# Maturing a Nanobody Against Acyl-CoA-Binding Protein, Step by Step

The target is acyl-CoA-binding protein from Mycenaceae, and the binder is a nanobody. Every structure and every binding outcome here is computed, not measured, and any of them could be wrong. Residues are numbered sequentially along each chain as shown.

Target sequence: MAKEKFEAATEIAKNLPRHASLKRSGDDALYLYGYYMQATAGDNNTPRPGASLKAKWDAWNSAKGTPKEKACTMYVERVVKILTAAGDPESKRYLAQIEAAK

Starting binder sequence: QVQLQESGGGLVQAGGSLRLSCAASGRTFSIYIMGWFRQAPGKEREFVATIDWRDGSTYYTDSVKGRFTISRDNAKNTVYLQMNSLKPDDTAVYYCAATTTPGFFTDIEEMYDYWGQGTQVTVSS

Here is the predicted structure of the unmutated complex.
Amino acid sequence: MAKEKFEAATEIAKNLPRHASLKRSGDDALYLYGYYMQATAGDNNTPRPGASLKAKWDAWNSAKGTPKEKACTMYVERVVKILTAAGDPESKRYLAQIEAAK
Amino acid sequence: QVQLQESGGGLVQAGGSLRLSCAASGRTFSIYIMGWFRQAPGKEREFVATIDWRDGSTYYTDSVKGRFTISRDNAKNTVYLQMNSLKPDDTAVYYCAATTTPGFFTDIEEMYDYWGQGTQVTVSS
Repeated sequence: MAKEKFEAATEIAKNLPRHASLKRSGDDALYLYGYYMQATAGDNNTPRPGASLKAKWDAWNSAKGTPKEKACTMYVERVVKILTAAGDPESKRYLAQIEAAK
Repeated sequence: QVQLQESGGGLVQAGGSLRLSCAASGRTFSIYIMGWFRQAPGKEREFVATIDWRDGSTYYTDSVKGRFTISRDNAKNTVYLQMNSLKPDDTAVYYCAATTTPGFFTDIEEMYDYWGQGTQVTVSS
């Protein structure tokens, strides 16, 4: 189920900085933020902010129009992609957690 | 809005210690995560440490692990960076940062909404 997998993936992504063998980028962080906000709050209908807040706003705004369930799927698939690329035992345990969520 | 003010920087001998403080003001109830970044001359700004404002969990970059401790005082809306066993390579401007949204990959500076002005730390040999 997309919601349960989304919740599992969200908890895992909060802990990903602790996992030294994972490669992660600003683009990955912004992608996850954008689809998290689309999944939980829906379309971005806020005014575009000044300099320091633009990147997160733009990431959320580019998910505009995505239905909540699909936004959950987009988020989960990116977390799975990152974990799959790492391939180490801890990442495989996280993948199993996401797959098992119901 | 949130405003951040760093303090505690200065000049210290290698092997010494400093404690940095970051006081948050404004809409502080909305803070999710606070962290420290640093920028050495001629280098890009790099992640140092982060603390989850609600549950207190912490994460450190490898080069400071075991030497630096991030902590919080929620009553004072203040975060601290205790820096022990300082090395010349720790010389940098240290920046406090905060995000008011749920954060993912909290070592990535794009996730932080608010930044302080920076405080200079200089470690002499």

## p.Thr99Leu

The first variant swaps threonine for leucine at position 99, in CDR3. Computationally, the binder carrying p.Thr99Leu binds favorably compared with the starting design, and it becomes the current lead. Thr99 hydrogen-bonds to the target's Lys56; Leu99 has only marginal contact with that lysine. Elsewhere, binder Phe105 gains a backbone-to-backbone hydrogen bond with target Ala13, while binder Ser57 and Tyr59 lose hydrogen bonds to Arg18 and Pro17. The direct contacts at position 99 do not explain the predicted gain.

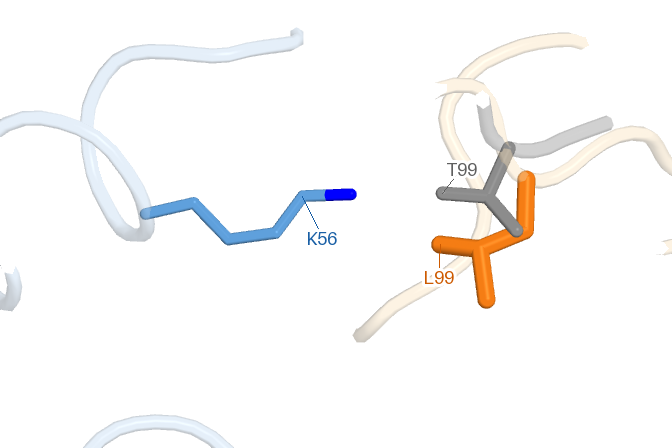
Close-up of p.Thr99Leu beside target Lys56, with the old side chain in gray, the new one in orange and the target's residues in blue. Here and below, any dashes link polar atoms that lie close in one sampled model; some don't hold up in repeat predictions, and the text doesn't count them.

## p.Ile108Ala

This variant trims isoleucine to alanine at position 108, also in CDR3. The swap gives a predicted affinity loss, so the current lead keeps Ile108. In the lead, Ile108 lies against the target's Arg24 and Ser25. Ala108 manages only a light touch on Ala29. The likely reason is size: alanine's short side chain leaves less surface to share with the target.

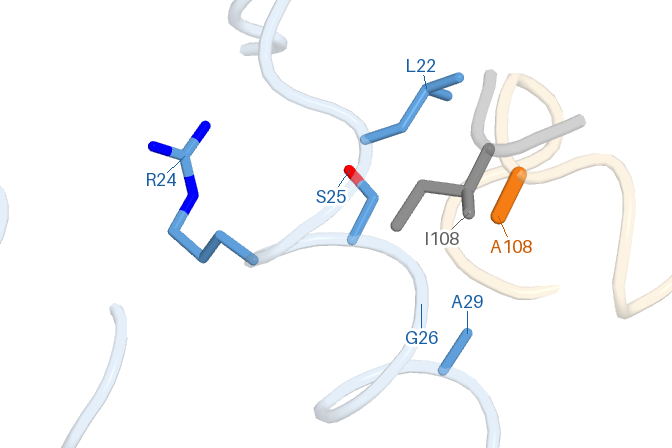
Close-up of p.Ile108Ala, with target residues Leu22, Arg24, Ser25, Gly26 and Ala29.

## p.Ile33Arg, p.Pro102Ile and p.Ile108Ala

Three swaps arrive together: p.Ile33Arg in CDR1, plus p.Pro102Ile and p.Ile108Ala in CDR3. Following them, this binder is predicted to bind the target more tightly, and all three enter the current lead.

Ile33 has no steady target contact, and Arg33 only grazes Lys14. Pro102 sits against Tyr36 and Met37; Ile102 sits against Lys14 and Tyr36. Ala108 again makes only slight contact, now with Gly26 and Ala29. Binder Asp52 and Asp55 lose their salt bridges with Lys14, yet the prediction still improves. Since p.Ile108Ala alone is predicted to hurt, the benefit probably comes from the other two swaps or from the combination, and this variant cannot say which.

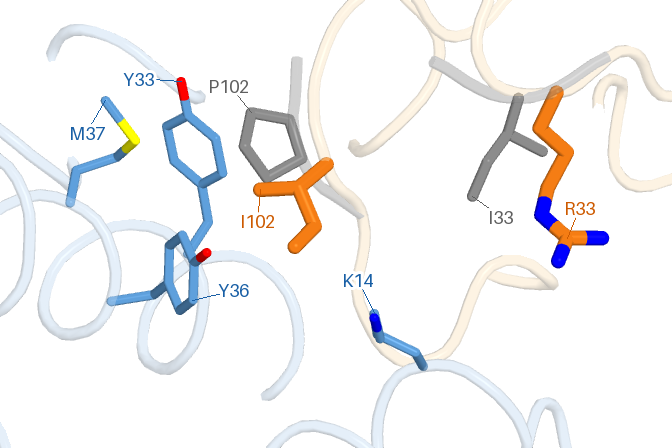
Close-up of p.Pro102Ile and p.Ile33Arg, with target residues Lys14, Tyr33, Tyr36 and Met37.

## p.Asp52Ser

Here aspartate becomes serine at position 52, in CDR2. Computationally, the binder carrying p.Asp52Ser binds comparably to the current lead, which stays as it was. Neither side chain holds a steady target contact, which fits the predicted tie. The model does lose some neighboring contacts, including the hydrogen bond from the Tyr59 side chain to the backbone of target Asn15, with no clear effect on the prediction.

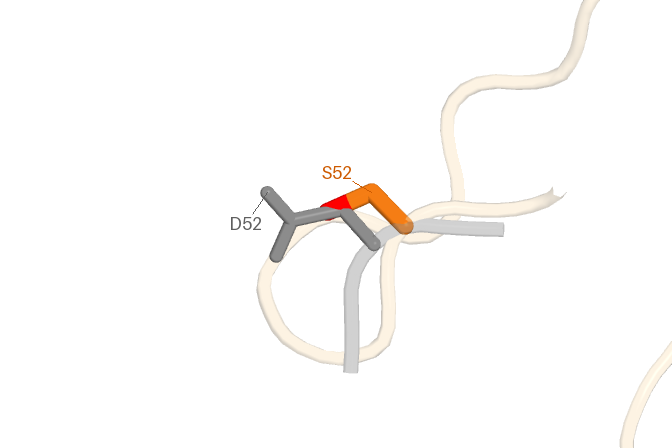
Close-up of p.Asp52Ser, where no target residue is close enough to be drawn.

## p.Thr101Asp, p.Asp107Ile and p.Ala108Leu

This variant changes three CDR3 positions: p.Thr101Asp, p.Asp107Ile and p.Ala108Leu. Together they give a predicted affinity loss, and the current lead is unchanged.

Thr101 hydrogen-bonds to Lys56 and touches Tyr33; Asp101 hydrogen-bonds to Tyr33 instead. Asp107 forms a salt bridge with Arg24, whereas Ile107 only rests against Arg24 and Pro17. Leu108 regains contact with Arg24 and Ser25, but that does not rescue the set. One plausible cost is the lost salt bridge, which uncharged isoleucine cannot replace, although the three swaps are not separated.

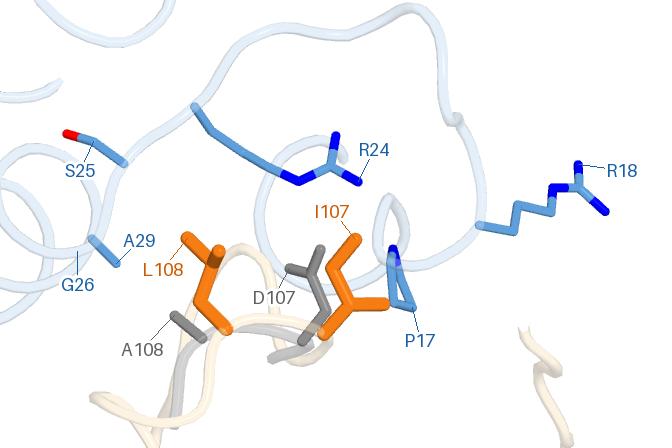
Close-up of p.Asp107Ile and p.Ala108Leu, with target residues Pro17, Arg18, Arg24, Ser25, Gly26 and Ala29.

## p.Gly103Leu and p.Phe104Val

Two neighbors in CDR3 change: p.Gly103Leu and p.Phe104Val. Following these swaps, this binder is predicted to bind the target much less tightly, and the current lead stands.

Phe104 is surrounded by target residues Thr10, Ala13, Lys14, Leu32, Tyr33, Tyr36 and Tyr75. Val104 keeps only Ala13 and Leu32. Leu103 picks up Tyr33, where Gly103 made slight contact with Lys14, and the whole binder settles differently on the target. Valine is smaller and lacks an aromatic ring, so it probably fills this pocket poorly, though Leu103 may share the blame.

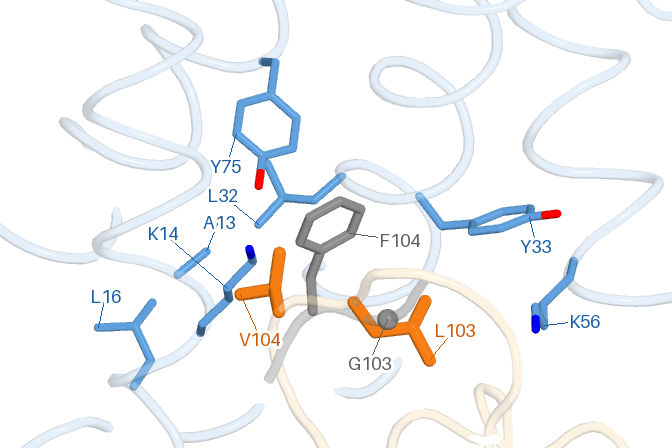
Close-up of p.Phe104Val and p.Gly103Leu, with target residues Ala13, Lys14, Leu16, Leu32, Tyr33, Lys56 and Tyr75.

## p.Phe105Trp

This variant enlarges phenylalanine to tryptophan at position 105, in CDR3. Computationally, the binder carrying p.Phe105Trp binds unfavorably compared with the current lead, which keeps Phe105. The backbone hydrogen bond with target Ala13 survives, as do contacts with Ala13, Leu32 and Ile82. Trp105 gives up Leu16 and Arg24 and gains Arg18 and Leu22. Tryptophan's greater bulk may simply suit this site less well than phenylalanine.

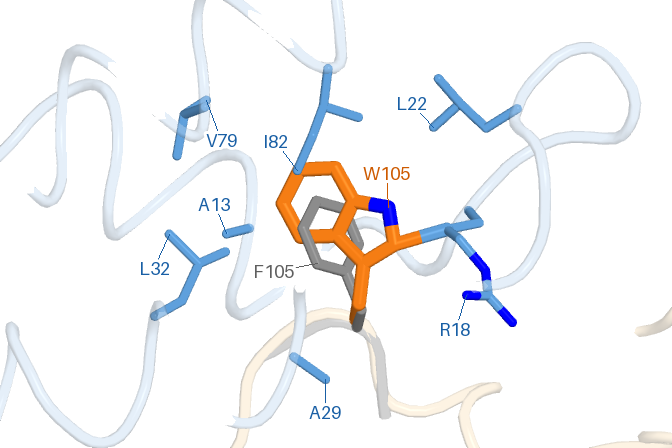
Close-up of p.Phe105Trp, with target residues Ala13, Arg18, Leu22, Ala29, Leu32, Val79 and Ile82.

## p.Thr101Asp and p.Phe104Trp

Two CDR3 swaps come as a pair: p.Thr101Asp and p.Phe104Trp. The predicted affinity loss is large, and the current lead does not change.

Asp101 again trades the hydrogen bond to Lys56 for one to Tyr33. Trp104 keeps most of the contacts Phe104 made and even adds hydrogen bonds to Tyr75 and to the backbone of Thr10. These contacts do not explain so large a drop. Tryptophan's extra size in an enclosed spot is a possible cause, but the pair is not separated.

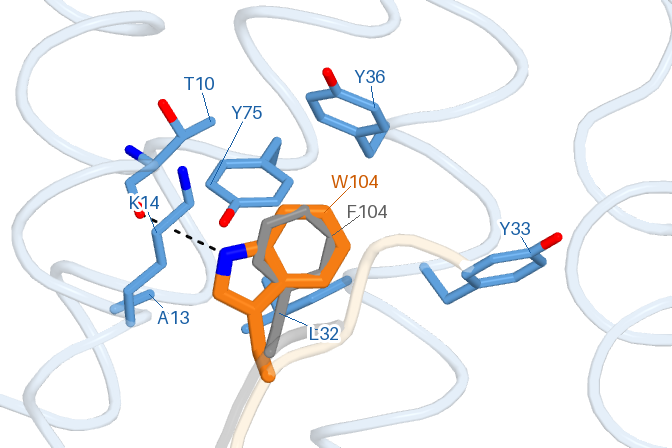
Close-up of p.Phe104Trp, with target residues Thr10, Ala13, Lys14, Leu32, Tyr33, Tyr36 and Tyr75.

## p.Ile102Val and p.Phe105Tyr

Two conservative CDR3 swaps appear here: p.Ile102Val and p.Phe105Tyr. Following them, this binder is predicted to bind the target less tightly, so the current lead remains.

Ile102 lies against Lys14 and Tyr36, while Val102 meets Tyr33 and Tyr36. Tyr105 holds the backbone hydrogen bond with Ala13 but loses side-chain contact with Ala13, Arg24 and Leu32, gaining Asp28 and Ala29. Tyrosine's added hydroxyl may be unwelcome in a largely greasy setting; the smaller valine could also contribute.

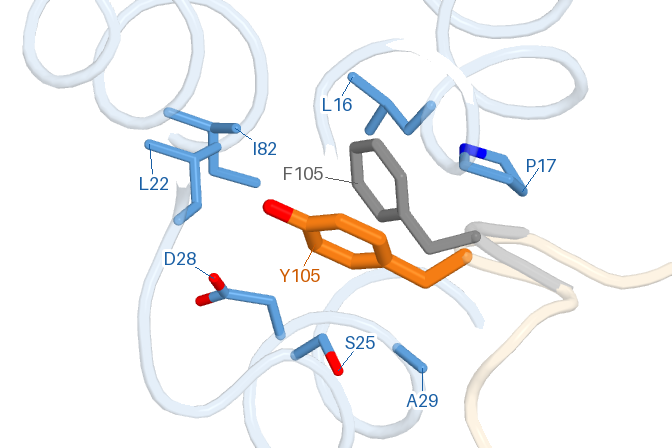
Close-up of p.Phe105Tyr, with target residues Leu16, Pro17, Leu22, Ser25, Asp28, Ala29 and Ile82.

## p.Tyr59Met and p.Asp107Tyr

This variant pairs p.Tyr59Met in CDR2 with p.Asp107Tyr in CDR3. Computationally, the binder carrying both swaps binds comparably to the current lead, which is retained.

Tyr59 hydrogen-bonds through its side chain to the backbone of target Asn15. Met59 loses that bond but still covers Asn15, Leu16 and Pro17. Tyr107 gives up the salt bridge with Arg24, keeps Pro17 and Arg18, and adds Ser25. Perhaps the new surface contacts offset the lost polar ones.

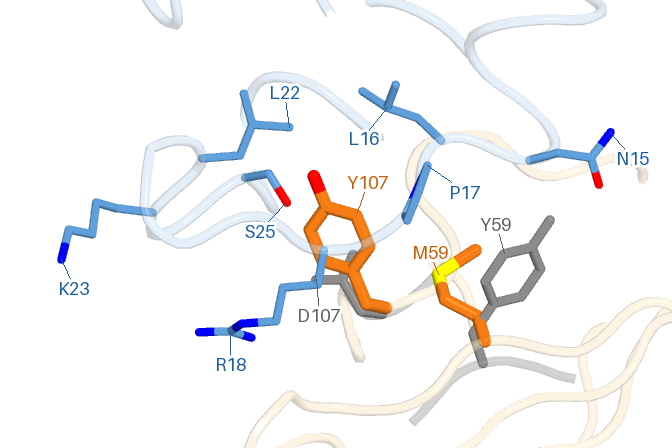
Close-up of p.Asp107Tyr and p.Tyr59Met, with target residues Asn15, Leu16, Pro17, Arg18, Leu22, Lys23 and Ser25.

## p.Thr101Asn and p.Gly103Ser

Two small CDR3 swaps are made together: p.Thr101Asn and p.Gly103Ser. They give a large predicted affinity loss, and the current lead holds.

Thr101's hydrogen bond to Lys56 disappears, leaving Asn101 in faint contact with Tyr33 and Lys56. Ser103 touches Lys14 as lightly as Gly103 did. Binder Thr106 even gains a backbone-to-backbone hydrogen bond with Leu16. The lost bond may matter, but the contacts alone do not account for the size of the drop.

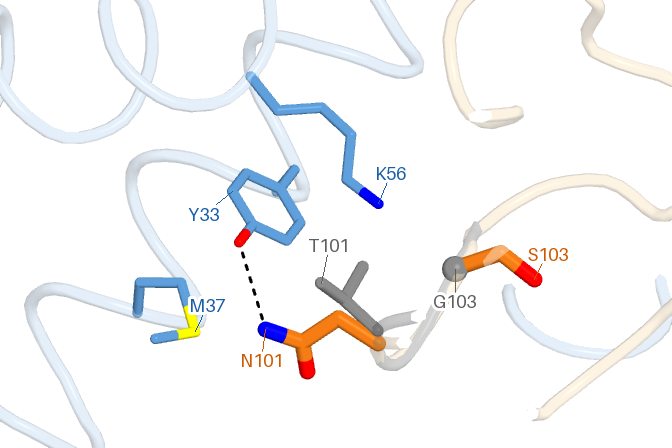
Close-up of p.Thr101Asn and p.Gly103Ser, with target residues Tyr33, Met37 and Lys56.

## p.Tyr32Ala and p.Asp52Ser

This variant combines p.Tyr32Ala in CDR1 with p.Asp52Ser in CDR2. Following these swaps, this binder is predicted to bind the target more tightly, and both enter the current lead.

None of the old or new side chains holds a steady target contact. The changes appear elsewhere: the backbone of Ile102 now hydrogen-bonds to Lys56, and Phe105 reaches Asp28 while losing side-chain contact with Ala13. Because p.Asp52Ser alone is predicted to be neutral, p.Tyr32Ala or the pairing probably matters, by a route the contacts do not reveal.

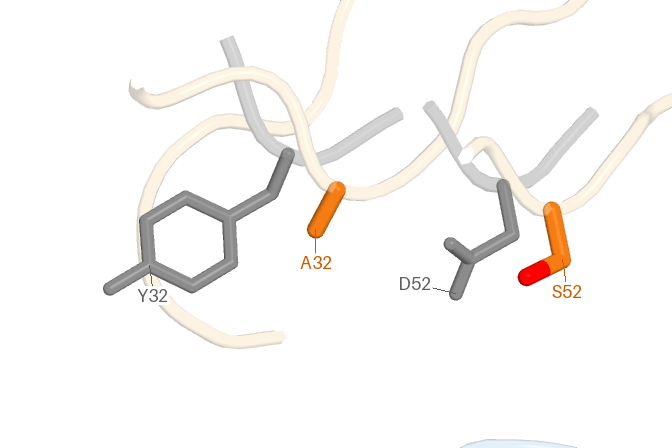
Close-up of p.Tyr32Ala and p.Asp52Ser, where no target residue is close enough to be drawn.

## p.Ile102Asp and p.Asp113His

Two CDR3 positions change: p.Ile102Asp and p.Asp113His. Computationally, the binder carrying them binds far less favorably than the current lead, which stays in place.

In the lead, Ile102 lies against Lys14, Tyr33 and Tyr36, and Asp113 forms a salt bridge with Lys56 while touching Leu53. For the variant, the model cannot place the binder reliably, so its new contacts cannot be read. A likely problem is the loss of both a greasy side chain and a negative charge facing Lys56.

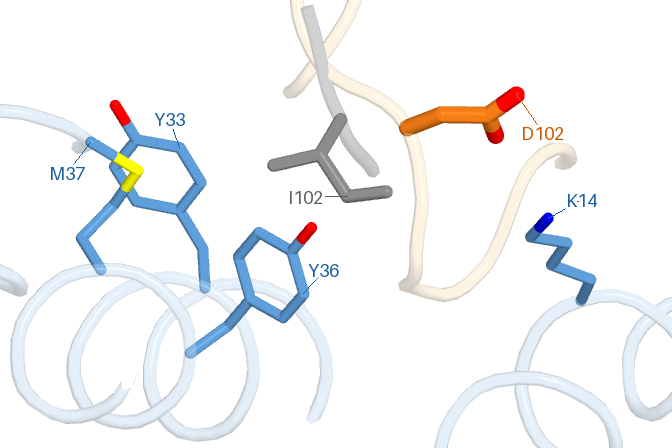
Close-up of p.Ile102Asp, with target residues Lys14, Tyr33, Tyr36 and Met37.

## p.Tyr59Gln, p.Phe105Trp and p.Asp107Asn

One CDR2 swap, p.Tyr59Gln, joins two in CDR3, p.Phe105Trp and p.Asp107Asn. The predicted affinity loss is large, and the current lead is kept.

Gln59 hydrogen-bonds to the backbone of Leu16 rather than Asn15. Trp105 retains the backbone bond with Ala13 but loses several neighbors, including Leu16 and Leu32. Asp107 forms salt bridges with Arg18 and Arg24; Asn107 only leans on Leu16. Uncharged asparagine cannot restore those salt bridges, a probable part of the cost, and p.Phe105Trp is already predicted to hurt alone in an earlier lead.

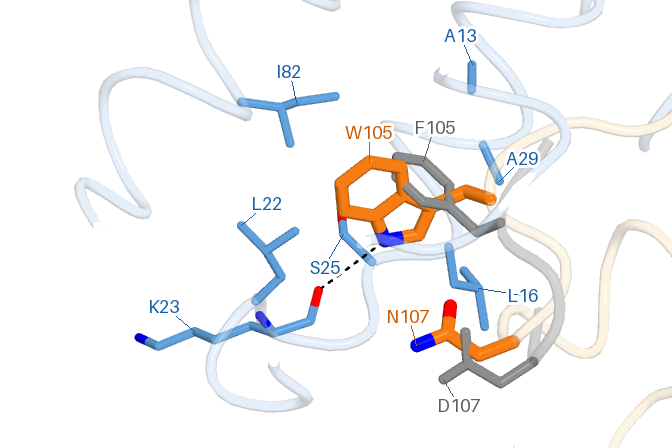
Close-up of p.Phe105Trp and p.Asp107Asn, with target residues Ala13, Leu16, Leu22, Lys23, Ser25, Ala29 and Ile82.

## p.Asp107Ser and p.Asp113Asn

Two CDR3 aspartates are replaced: p.Asp107Ser and p.Asp113Asn. Following these swaps, this binder is predicted to bind the target much less tightly, and the current lead is untouched.

Asp107 pairs with Arg18 and Arg24, and Asp113 pairs with Lys56. Again the model gives no trustworthy placement for the variant. Both swaps remove a negative charge facing basic target residues, which plausibly weakens the interface, though their separate shares are unknown.

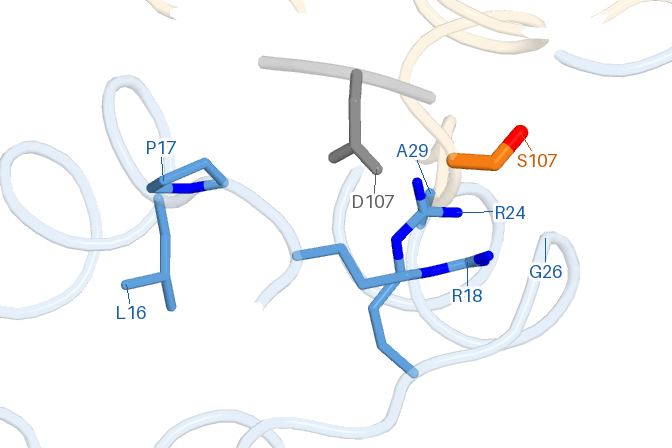
Close-up of p.Asp107Ser, laid onto the earlier design's pose, with target residues Leu16, Pro17, Arg18, Arg24, Gly26 and Ala29.

## p.Thr101Asp and p.Asp107Tyr

This variant pairs p.Thr101Asp with p.Asp107Tyr, both in CDR3. Computationally, the binder carrying them binds favorably compared with the current lead, and it takes over that role.

Thr101 has only faint contact with Lys56 in this lead, while Asp101 hydrogen-bonds to Tyr33. Tyr107 gives up the salt bridges with Arg18 and Arg24, but lies against Leu16, Pro17, His19, Leu22 and Ser25, and its side chain hydrogen-bonds to the backbone of Pro17 and His19. Tyrosine's large, partly polar ring probably compensates for the lost charge, though Asp101 may also help.

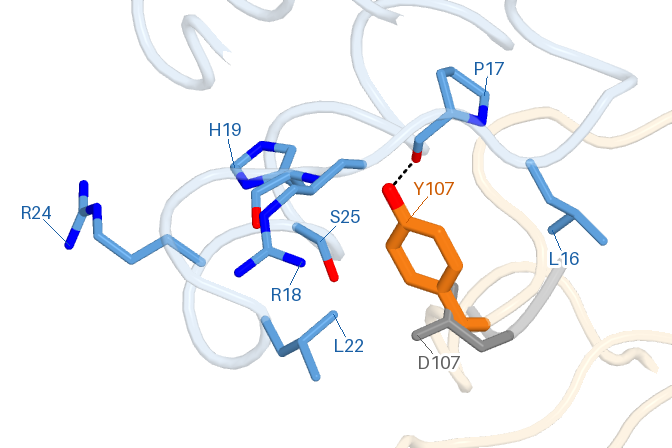
Close-up of p.Asp107Tyr, with target residues Leu16, Pro17, Arg18, His19, Leu22, Arg24 and Ser25.

## The best design overall

That last variant is the best of the series, with a predicted improvement over the starting design that is large. Its interface is modelled with confidence.

Final binder sequence: QVQLQESGGGLVQAGGSLRLSCAASGRTFSIARMGWFRQAPGKEREFVATISWRDGSTYYTDSVKGRFTISRDNAKNTVYLQMNSLKPDDTAVYYCAALTDIGFFTYAEEMYDYWGQGTQVTVSS

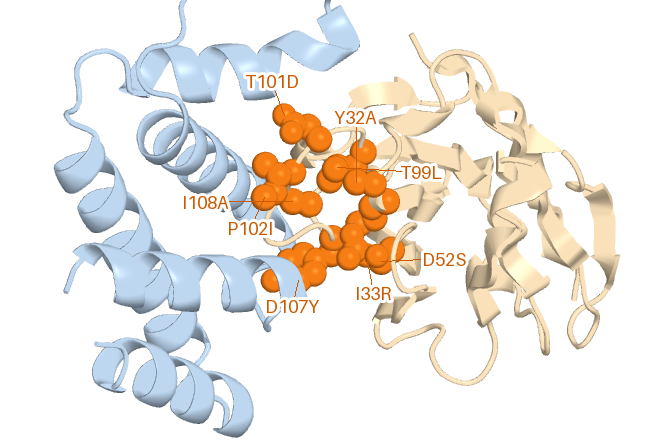
The whole final complex, with the target in pale blue, the binder in pale orange and the side chains that differ from the start as orange spheres.

## What this target wants from a binder

CDR3 carries most of the interface. The predictions favor phenylalanine at 104, among Ala13, Leu32 and the tyrosines 33, 36 and 75; valine and tryptophan both fare far worse, each alongside another swap. They also favor phenylalanine at 105: tryptophan loses on its own, and tyrosine loses in company.

Position 102 suits a greasy side chain such as isoleucine, and aspartate there is best avoided. Position 113 seems to need aspartate to face Lys56, since both replacements appear in variants predicted to be far worse. Glycine at 103 also looks worth keeping, with the same caveat about companions.

Position 107 accepts two solutions: aspartate, pairing with basic residues, or tyrosine, covering the Leu16 to His19 loop. Isoleucine, asparagine and serine appear only in losing combinations. Position 101 is context-dependent, with aspartate in both losing and winning sets. Position 108 is unsettled too: alanine hurts alone yet sits in the best design.

Finally, the gains with leucine at 99 and with the Tyr32 and Asp52 swaps show that contact counting is an incomplete guide. The predictions favor protecting the aromatic core and the Lys56 pairing first, then exploring the edges.